# Fitting an antibody to alpha-ribazole phosphatase

The target is alpha-ribazole phosphatase from Saccharospirillum. The site combines helices bearing aromatic side chains with neighbouring loops, and the binder is an antibody Fv. All structures and binding effects described here come from computation, and none is an experimental finding.

Target sequence: MLRHGSPRESGFCYGHSDPILVEEPSQTAQRVHSKLAPWQRLFTSPSPRCAELAFTLDSNAERVSALRELNFGDWEGLPWDAVDRTSLDSWAQAPLDYPIPGGESGRELFRRVAEWAQTVQLGEHDLIIAHAGSLRALAAILLKCSFDDCWQWPLAYATPVRLNPNTAGFVS

Starting design: VH: QVQLVQSGAEVKKPGASVKVSCKASGYTDIFTNTHWVRQAPGQGLEWMGRIHFFFGFTKYAPRLQDRVTMTRDTSTSTVYMELSSLRSEDTAVYYCARDDETPMAYWGQGTTVTVSS VL: DVVMTQSPLSLPVTLGQPASISCKSSQSLEARLGPTLLNWFQQRPGQSPRRLIYEVSNRASGVPDRFSGSGSGTDFTLKISRVEAEDVGVYYCMQATHFPPTFGQGTRLEIK

Backbone model:
């Protein structure tokens, strides 16, 4: 799994809206290529910040709408401290069930990722390029971890993350 | 640049509680963990637990889970660690450490807690 | 809990010479998701710990390139290619692959 490159302006709500990135996708691809295991299939979020990186790595990459980041609806493009405090607190208390105004709930994100993952049947030769939220959802589905636990996993920008289902460690 | 500023030194009696604060400045990522780590005099480091700043999810070291509570206040960018039923072996310097995208990138200055009768 | 064992516990070194610190874990640190979460910290006298190395081999920002980390599985090493006076302090390894995170007992580096 690989998260897209770092946005130039941090601290903003980027779901379906796309920020300007610090590094060009071709430069990101060069820097990360040696860290990637060989792949047979590459799946990407259709968002430009993911798709541009993916197609630089592999012209046969497949766009997957299920891998889009959580739709933040009315919050899109706002700095986090500009989002209504009561709404943010409601989301923090019930991230799976709180429907973001004009957007989606965490449960809707999990559903679309789970349905896709079941259909495609991912394996060790698959590379996935997406976002923090959708990648964490995918990891939670594949490892059967709770939503709480999936936010503990490190997921740095433009840094490959390998999933190893046969490893003994399972809580961090 | 991110800075973590902790509350001042405390002297407590056995059986009391202590609450240490850790305030972040120069930081915009609200989706990271803050850890608490302590160091007894002349000893190594001991991980106590962590709290997710935005969601408030906590995990505590099993040896301390009955006595430690971590909370946060998103409006002041502050996390708190409270340790109850203090014993003399709880005398230590208490550090907060915050992730950047990888564990424990930034550390507070430390808070000395002394437990004596 | 995963036990992290450092050796040596005391490391006197001549200025300009290399130093090497071993860290062994009681279990494999290979994670189900992501990289091996093995970190190295430096604590200078009277100061807070400072992160040197994360994820086995990546230097933290501002850390000189004379510091390097390596290893896999249960065996990990921190190397300093040429020790400088400012390197005096205690070095800790820490694993975060398994819950709870655990530190090694520390290695005190001193100049002879």
């Amino acid at each position: 799994m690989l998260r897209h490159g770092s946005p130039r302006e941090s601290g903003f709500c980027y779901g379906h809206s796309d920020p300007i990135l610090v590094e060009e996708p071709s430069q990101t691809a060069q820097r990360v290529h040696s860290k990637l295991a060989p792949w047979q299939r590459l799946f990407t979020s259709p968002s430009p910040r993911c798709a541009e990186l993916a197609f630089t790595l592999d012209s046969n990459a497949e766009r997957v709408s299920a891998l889009r980041e959580l739709n933040f609806g009315d919050w899109e493009g706002l700095p986090w401290d500009a989002v209504d405090r009561t709404s943010l607190d409601s989301w923090a208390q019930a991230p799976l069930d709180y429907p973001i105004p004009g957007g989606e709930s965490g449960r809707e994100l999990f559903r679309r990722v789970a349905e896709w993952a079941q259909t495609v049947q991912l394996g060790e030769h698959d590379l996935i390029i997406a976002h923090a939220g959708s990648l964490r959802a995918l990891a939670a589905i594949l490892l059967k971890c709770s939503f709480d636990d999936c936010w503990q996993w490190p997921l740095a920008y433009a840094t490959p993350v390998r999933l190893n289902p046969n490893t003994a460690g399972f809580v961090s | 640049q991110v800075q973590l500023v902790q509350s001042g030194a405390e002297v407590k009696k056995p059986g009391a509680s202590v609450k240490v604060s850790c305030k972040a400045s120069g930081y915009t990522d609200i989706f990271t963990n803050t850890h608490w780590v302590r160091q007894a005099p002349g000893q190594g480091l001991e991980w106590m637990g962590r709290i997710h700043f935005f969601f408030g999810f906590t995990k505590y070291a099993p040896r301390l889970q009955d006595r430690v509570t971590m909370t946060r206040d998103t409006s002041t960018s502050t996390v708190y660690m409270e340790l109850s039923s203090l014993r003399s072996e709880d005398t230590a310097v208490y550090y907060c450490a915050r992730d950047d995208e990888t564990p424990m990138a930034y550390w507070g200055q430390g808070t000395t807690v002394t437990v004596s009768s | 809990d995963v036990v992290m064992t450092q050796s040596p516990l005391s490391l006197p070194v001549t200025l300009g010479q290399p130093a090497s610190i071993s860290c062994k874990s009681s279990q494999s640190l290979e994670a189900r998701l992501g990289p091996t979460l093995l970190n190295w910290f430096q604590q200078r006298p009277g100061q807070s710990p400072r992160r040197l190395i994360y994820e086995v081999s990546n230097r933290a920002s501002g850390v000189p390139d004379r510091f390097s980390g390596s290893g896999s599985g249960t065996d990990f090493t921190l190397k300093i290619s040429r020790v400088e006076a400012e390197d005096v302090g205690v070095y800790y390894c820490m694993q975060a692959t398994h819950f709870p995170p655990t530190f090694g007992q520390g290695t005190r580096l001193e100049i002879k």

Binder residues are marked HC (heavy chain) or LC (light chain), and unmarked residues belong to the target. Numbering runs sequentially along each chain.

## CDR-H3, CDR-H2 and the light-chain loops

Step 1. What would you expect if HC E101D and LC T97F were applied to the starting design?

Prediction: Expect much weaker binding. HC Glu101 originally rests against Ala156 and Tyr157, while LC Thr97 grazes Val171 and Ser172. Aspartate shortens one side chain and phenylalanine enlarges the other, but the variant has no reliable modelled pose to show which matters.

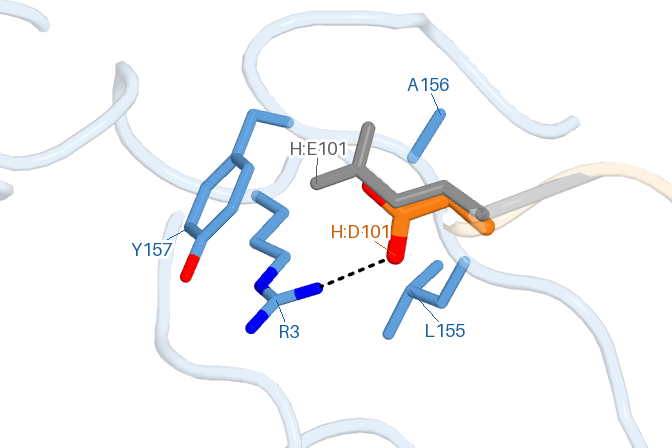
HC E101D near Arg3, Ala156 and Tyr157, with the old side chain gray, the new one orange and target residues blue. These views use one predicted model apiece and draw its polar contacts as dashes; the text counts only contacts that most of the models share.

Step 2. Your budget covers only variants that improve binding. Does HC R50Y with HC F55W and LC L33Y qualify?

Prediction: It doesn't; computed binding falls sharply. HC Arg50 hydrogen-bonds to Gln152 and the Ser172 backbone. HC Phe55 nestles among Trp91, Ala92, Pro95, Phe147 and Trp151, and LC Leu33 among Ala139, Leu143, Trp153, Val161 and Leu163. The variant cannot be placed with confidence, so lost hydrogen bonds and crowding remain only possible causes.

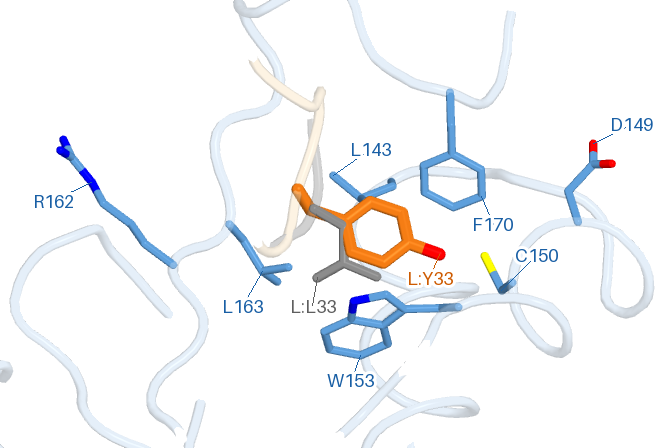
LC L33Y near Leu143, Trp153 and Leu163.

Step 3. Do LC E30Q and LC R32Y strengthen binding?

Prediction: No, modelled binding gets far weaker, and the start remains the best design so far. LC Glu30 touches Thr167. LC Arg32 lies along Leu143, Thr167, Gly169 and Phe170, hydrogen-bonding to the backbones of Leu143 and Asn164. A rigid ring may fit this loop poorly, though no dependable structure emerges to confirm it.

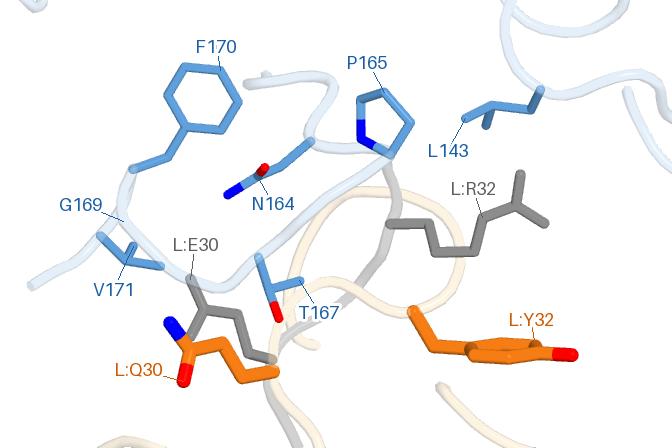
LC R32Y and LC E30Q near Leu143, Asn164, Thr167 and Phe170.

## The Trp80 and Trp91 patch, and CDR-L1

Step 4. What would you expect from HC I30W together with LC R32Q?

Prediction: Expect stronger binding, and both mutations carry forward. HC Ile30 touches only Trp80, whereas tryptophan also reaches Asp81 and Leu88. LC Gln32 keeps just the Gly169 contact from arginine's set. The broad indole plausibly gains more than the light chain gives up, although the two effects are not separated.

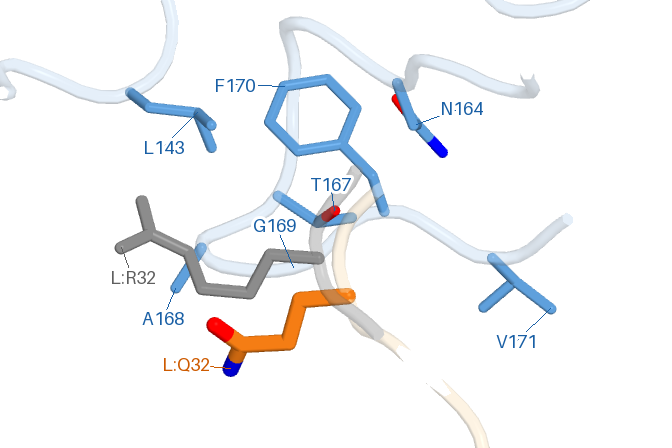
LC R32Q near Leu143, Asn164 and Gly169.

Step 5. If only improvements are worth paying for, does HC F31G with LC Q32M qualify?

Prediction: It doesn't; predicted binding drops far below the best design so far. HC Phe31 sits against Trp80, Trp91 and Trp151, and LC Gln32 against Gly169. The variant finds no convincing pose. Glycine removes a whole ring from among the tryptophans, a likely cost, but methionine may contribute too.

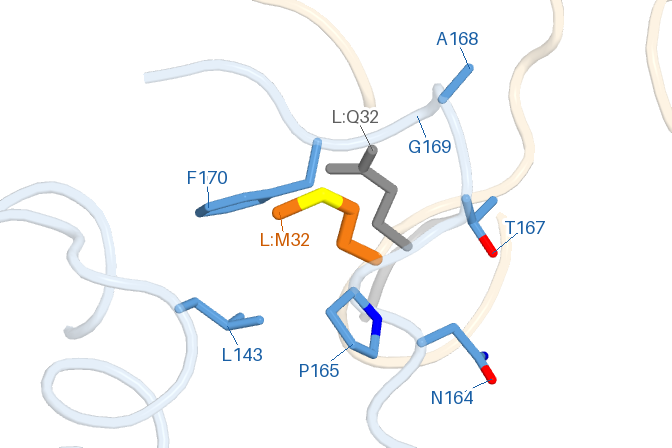
LC Q32M near Leu143, Asn164 and Gly169.

Step 6. Do HC F54L and HC F55Y strengthen binding?

Prediction: No, computed binding is much weaker. HC Phe54 covers Leu88, Trp91 and Ala92, beside the nonpolar pocket holding HC Phe55. Leucine offers less flat surface, and tyrosine brings a hydroxyl that is costly to bury without a partner. Either could explain why no trustworthy complex results.

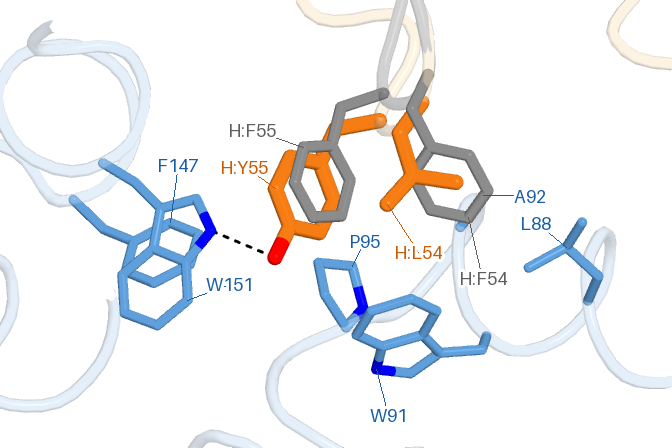
HC F55Y and HC F54L near Leu88, Trp91, Phe147 and Trp151.

Step 7. What would you expect if HC F31Y and LC L33R were introduced?

Prediction: Expect far weaker binding. HC Phe31 meets the tryptophans, and LC Leu33 occupies the hydrophobic patch around Leu143, Trp153 and Leu163. The new contacts are uncertain, but both mutations bring polar groups to oily surroundings, where shedding water is probably expensive.

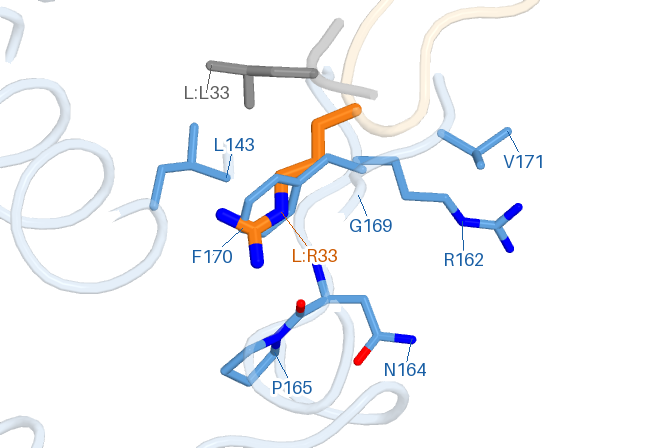
LC L33R, with the variant laid onto the earlier design's pose, near Leu143, Arg162 and Phe170.

Step 8. Does HC F55Y with LC A31Y earn a place in a budget reserved for improvements?

Prediction: It doesn't; modelled binding declines steeply. LC Ala31 only brushes Val171, and tyrosine adds considerable bulk there. HC Phe55 again gains a hydroxyl, and again no pose is reliable. The parallel with step 6 casts suspicion on HC F55Y without isolating it.

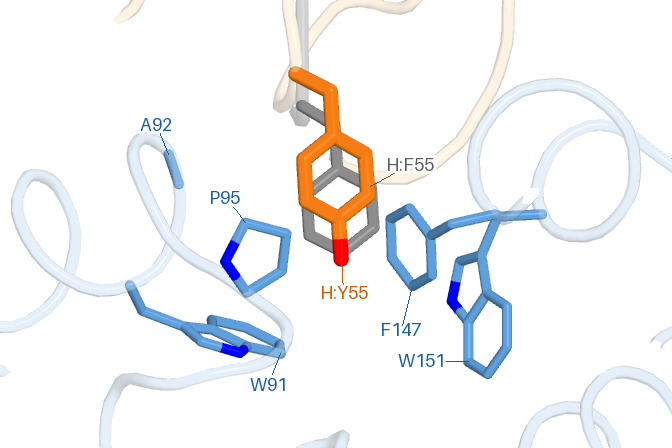
HC F55Y near Trp91, Pro95, Phe147 and Trp151.

## Trp151, Gln152 and the rim

Step 9. Do HC N33H, HC P103I and LC A31P strengthen binding?

Prediction: Yes, predicted binding strengthens, making this the best design so far. HC Asn33 scarcely reaches Gln152, whereas histidine settles against Trp151. That ring contact may outweigh the loss of the hydrogen bond from HC Arg50 to Gln152. LC Pro31 trades a glancing contact with Val171 for one with Asn164, and HC position 103 has no stable target contact before or after. Either might act through loop shape.

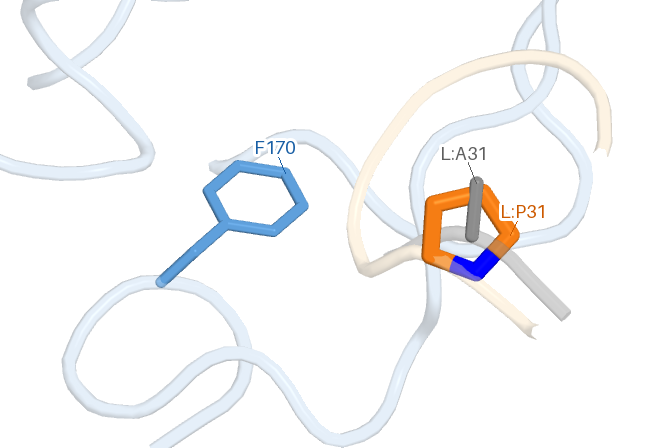
LC A31P near Phe170.

Step 10. What would you expect from HC W30I, HC I103P and LC Q32R, which restore starting residues?

Prediction: Expect weaker binding, so the reversions are dropped. HC Ile30 retains Trp80 but gives up Asp81 and Leu88, and HC Tyr27 leaves Gly11. HC position 103 still makes no lasting contact. LC Arg32 adds contacts with Leu143 and Thr167 and keeps the backbone bond to Asn164 that glutamine now makes. Read alongside step 4, this suggests that HC Trp30 matters more than arginine's extra contacts.

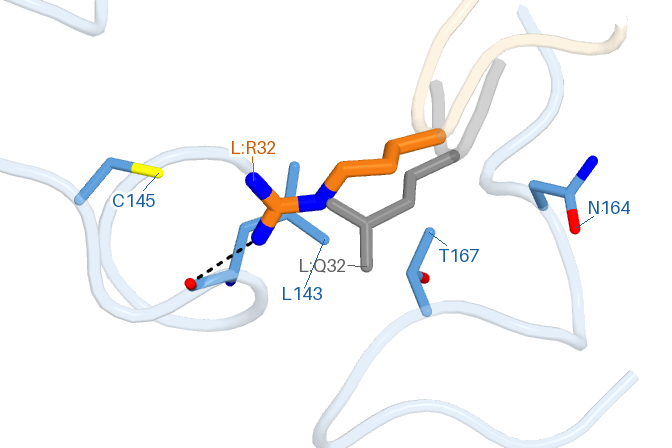
LC Q32R near Leu143, Asn164 and Thr167.

Step 11. On a budget for improved binders only, does HC D29N with LC F99D qualify?

Prediction: It qualifies; computed binding rises, and both mutations are kept. Neither original residue holds a steady target contact at this stage, and afterwards only LC Asp99 skims Gln152, so direct contacts do not explain the gain. Elsewhere, HC Thr28 gains a hydrogen bond to Ser10 and HC Glu101 a salt bridge to Arg3, while HC Tyr27 loses Gly11 and HC Lys59 its salt bridge to Asp149. A small repositioning of the antibody may be responsible.

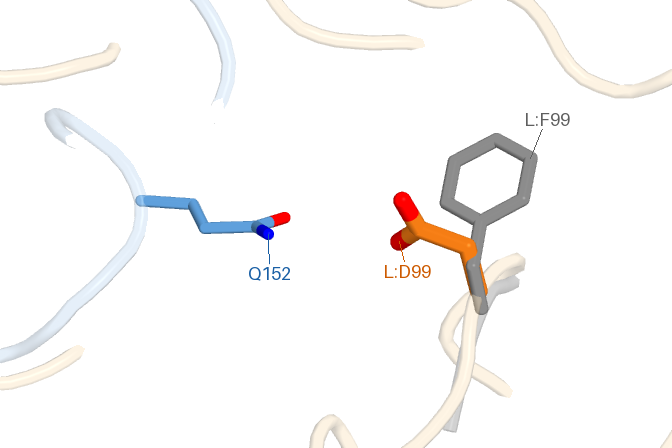
LC F99D near Gln152.

Step 12. Do HC H33Y and LC L33Y strengthen binding?

Prediction: No, modelled binding stays about the same, and neither is adopted. HC Tyr33 touches Trp151 and Gln152 just as histidine does. LC Tyr33 keeps leucine's contacts, adds Met1, Ala139 and Pro154, and hydrogen-bonds to the Pro154 backbone. Losing the bond from HC Thr28 to Ser10 may offset these gains. Tyrosine fits here, hinting that the drop in step 2 reflects its companion mutations or the earlier background.

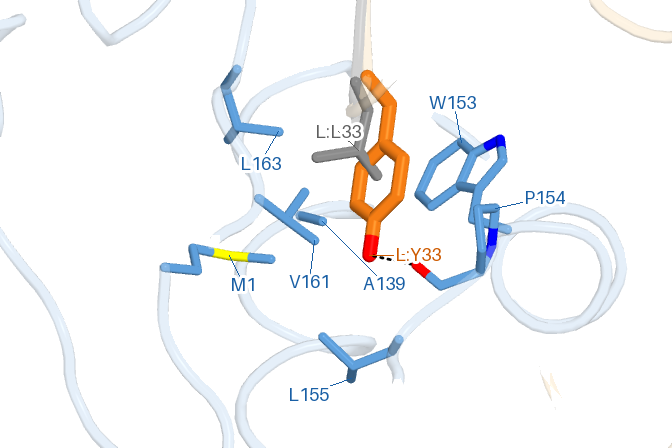
LC L33Y near Met1, Ala139, Trp153 and Pro154.

## The Pro154 loop and its neighbours

Step 13. What would you expect if HC E101D, LC E30D and LC Q32F were applied?

Prediction: Expect weaker binding. HC Asp101 still touches Ala156 but loses the Arg3 salt bridge, plausibly because it is shorter. LC Asp30 loses a faint contact with Gly169. LC Phe32 keeps Leu143 and adds Thr167, yet its backbone bond to Asn164 disappears, as does that from LC Gly34 to Arg162. The added packing apparently cannot repay these polar losses.

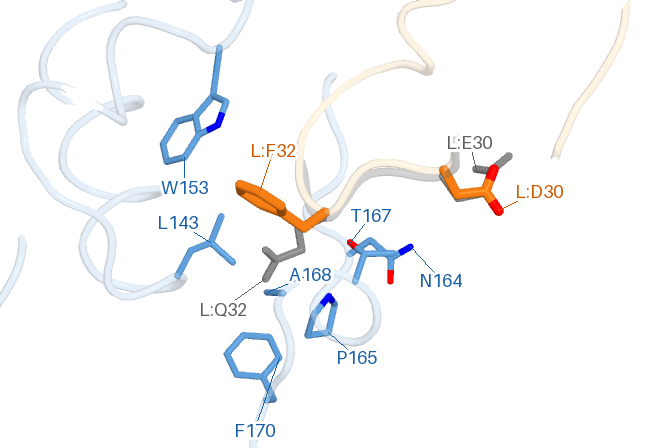
LC Q32F and LC E30D near Leu143, Asn164 and Thr167.

Step 14. With funds only for stronger binders, does HC F55W with LC L37Y qualify?

Prediction: It doesn't; predicted binding falls greatly. HC Trp55 contacts the same pocket residues as phenylalanine, and LC Tyr37 meets Pro154 as leucine does. However, HC His33 loses Trp151 and LC Pro35 loses Pro154, suggesting that the larger side chains displace other parts of the interface.

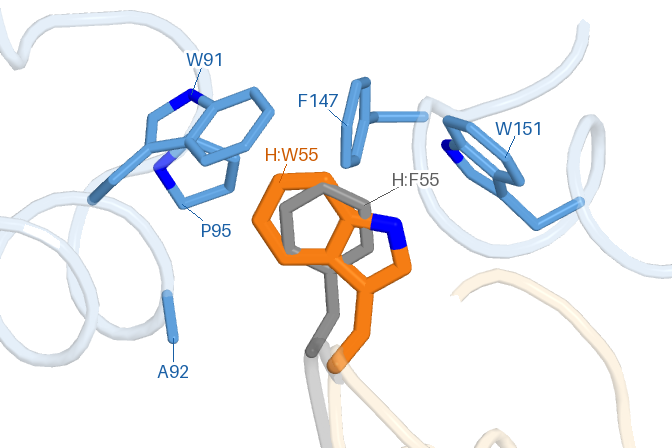
HC F55W near Trp91, Pro95, Phe147 and Trp151.

## The whole interface

The best design overall comes from step 11 and carries HC D29N, I30W, N33H and P103I with LC A31P, R32Q and F99D. Its predicted binding is far better than the start's, with moderate confidence in the modelled interface.

Final design: VH: QVQLVQSGAEVKKPGASVKVSCKASGYTNWFTHTHWVRQAPGQGLEWMGRIHFFFGFTKYAPRLQDRVTMTRDTSTSTVYMELSSLRSEDTAVYYCARDDETIMAYWGQGTTVTVSS VL: DVVMTQSPLSLPVTLGQPASISCKSSQSLEPQLGPTLLNWFQQRPGQSPRRLIYEVSNRASGVPDRFSGSGSGTDFTLKISRVEAEDVGVYYCMQATHDPPTFGQGTRLEIK

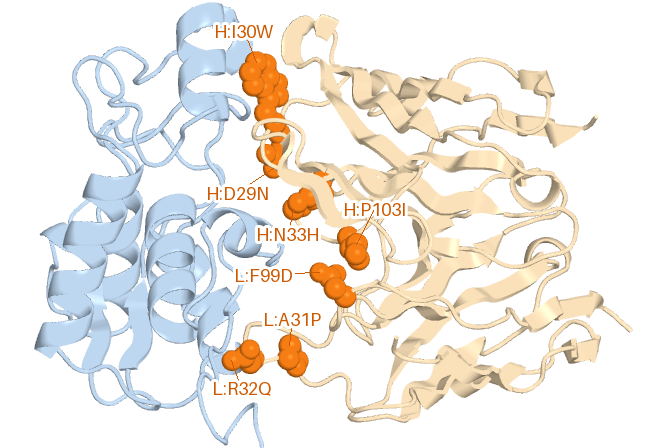
The final complex, with the target pale blue, the binder pale orange and side chains that differ from the start as orange spheres.

The predictions favor aromatic side chains against the target's helices: tryptophan at HC 30 spanning Trp80 and Leu88, phenylalanines at HC 31, 54, 55 and 57 around Trp91, Phe147 and Trp151, and histidine or tyrosine at HC 33.

Along the target's loops, they favor leucine or tyrosine at LC 33 against Leu143 and Trp153, flanked by LC Gln32 and LC Gly34, whose backbones pair with Asn164 and Arg162. Polar support comes from HC Glu101 reaching Arg3, HC Arg50 reaching Gln152 and HC Thr28 reaching Ser10.

Because mutations are always tested in groups, the cautions are inferences. The predictions argue against removing or hydroxylating the ring at HC 31, enlarging HC Phe55, shortening HC Glu101, putting a charge at LC 33 or placing an aromatic ring at LC 32. Extra bulk appears useful where it reaches new surface and leaves the surrounding contacts intact.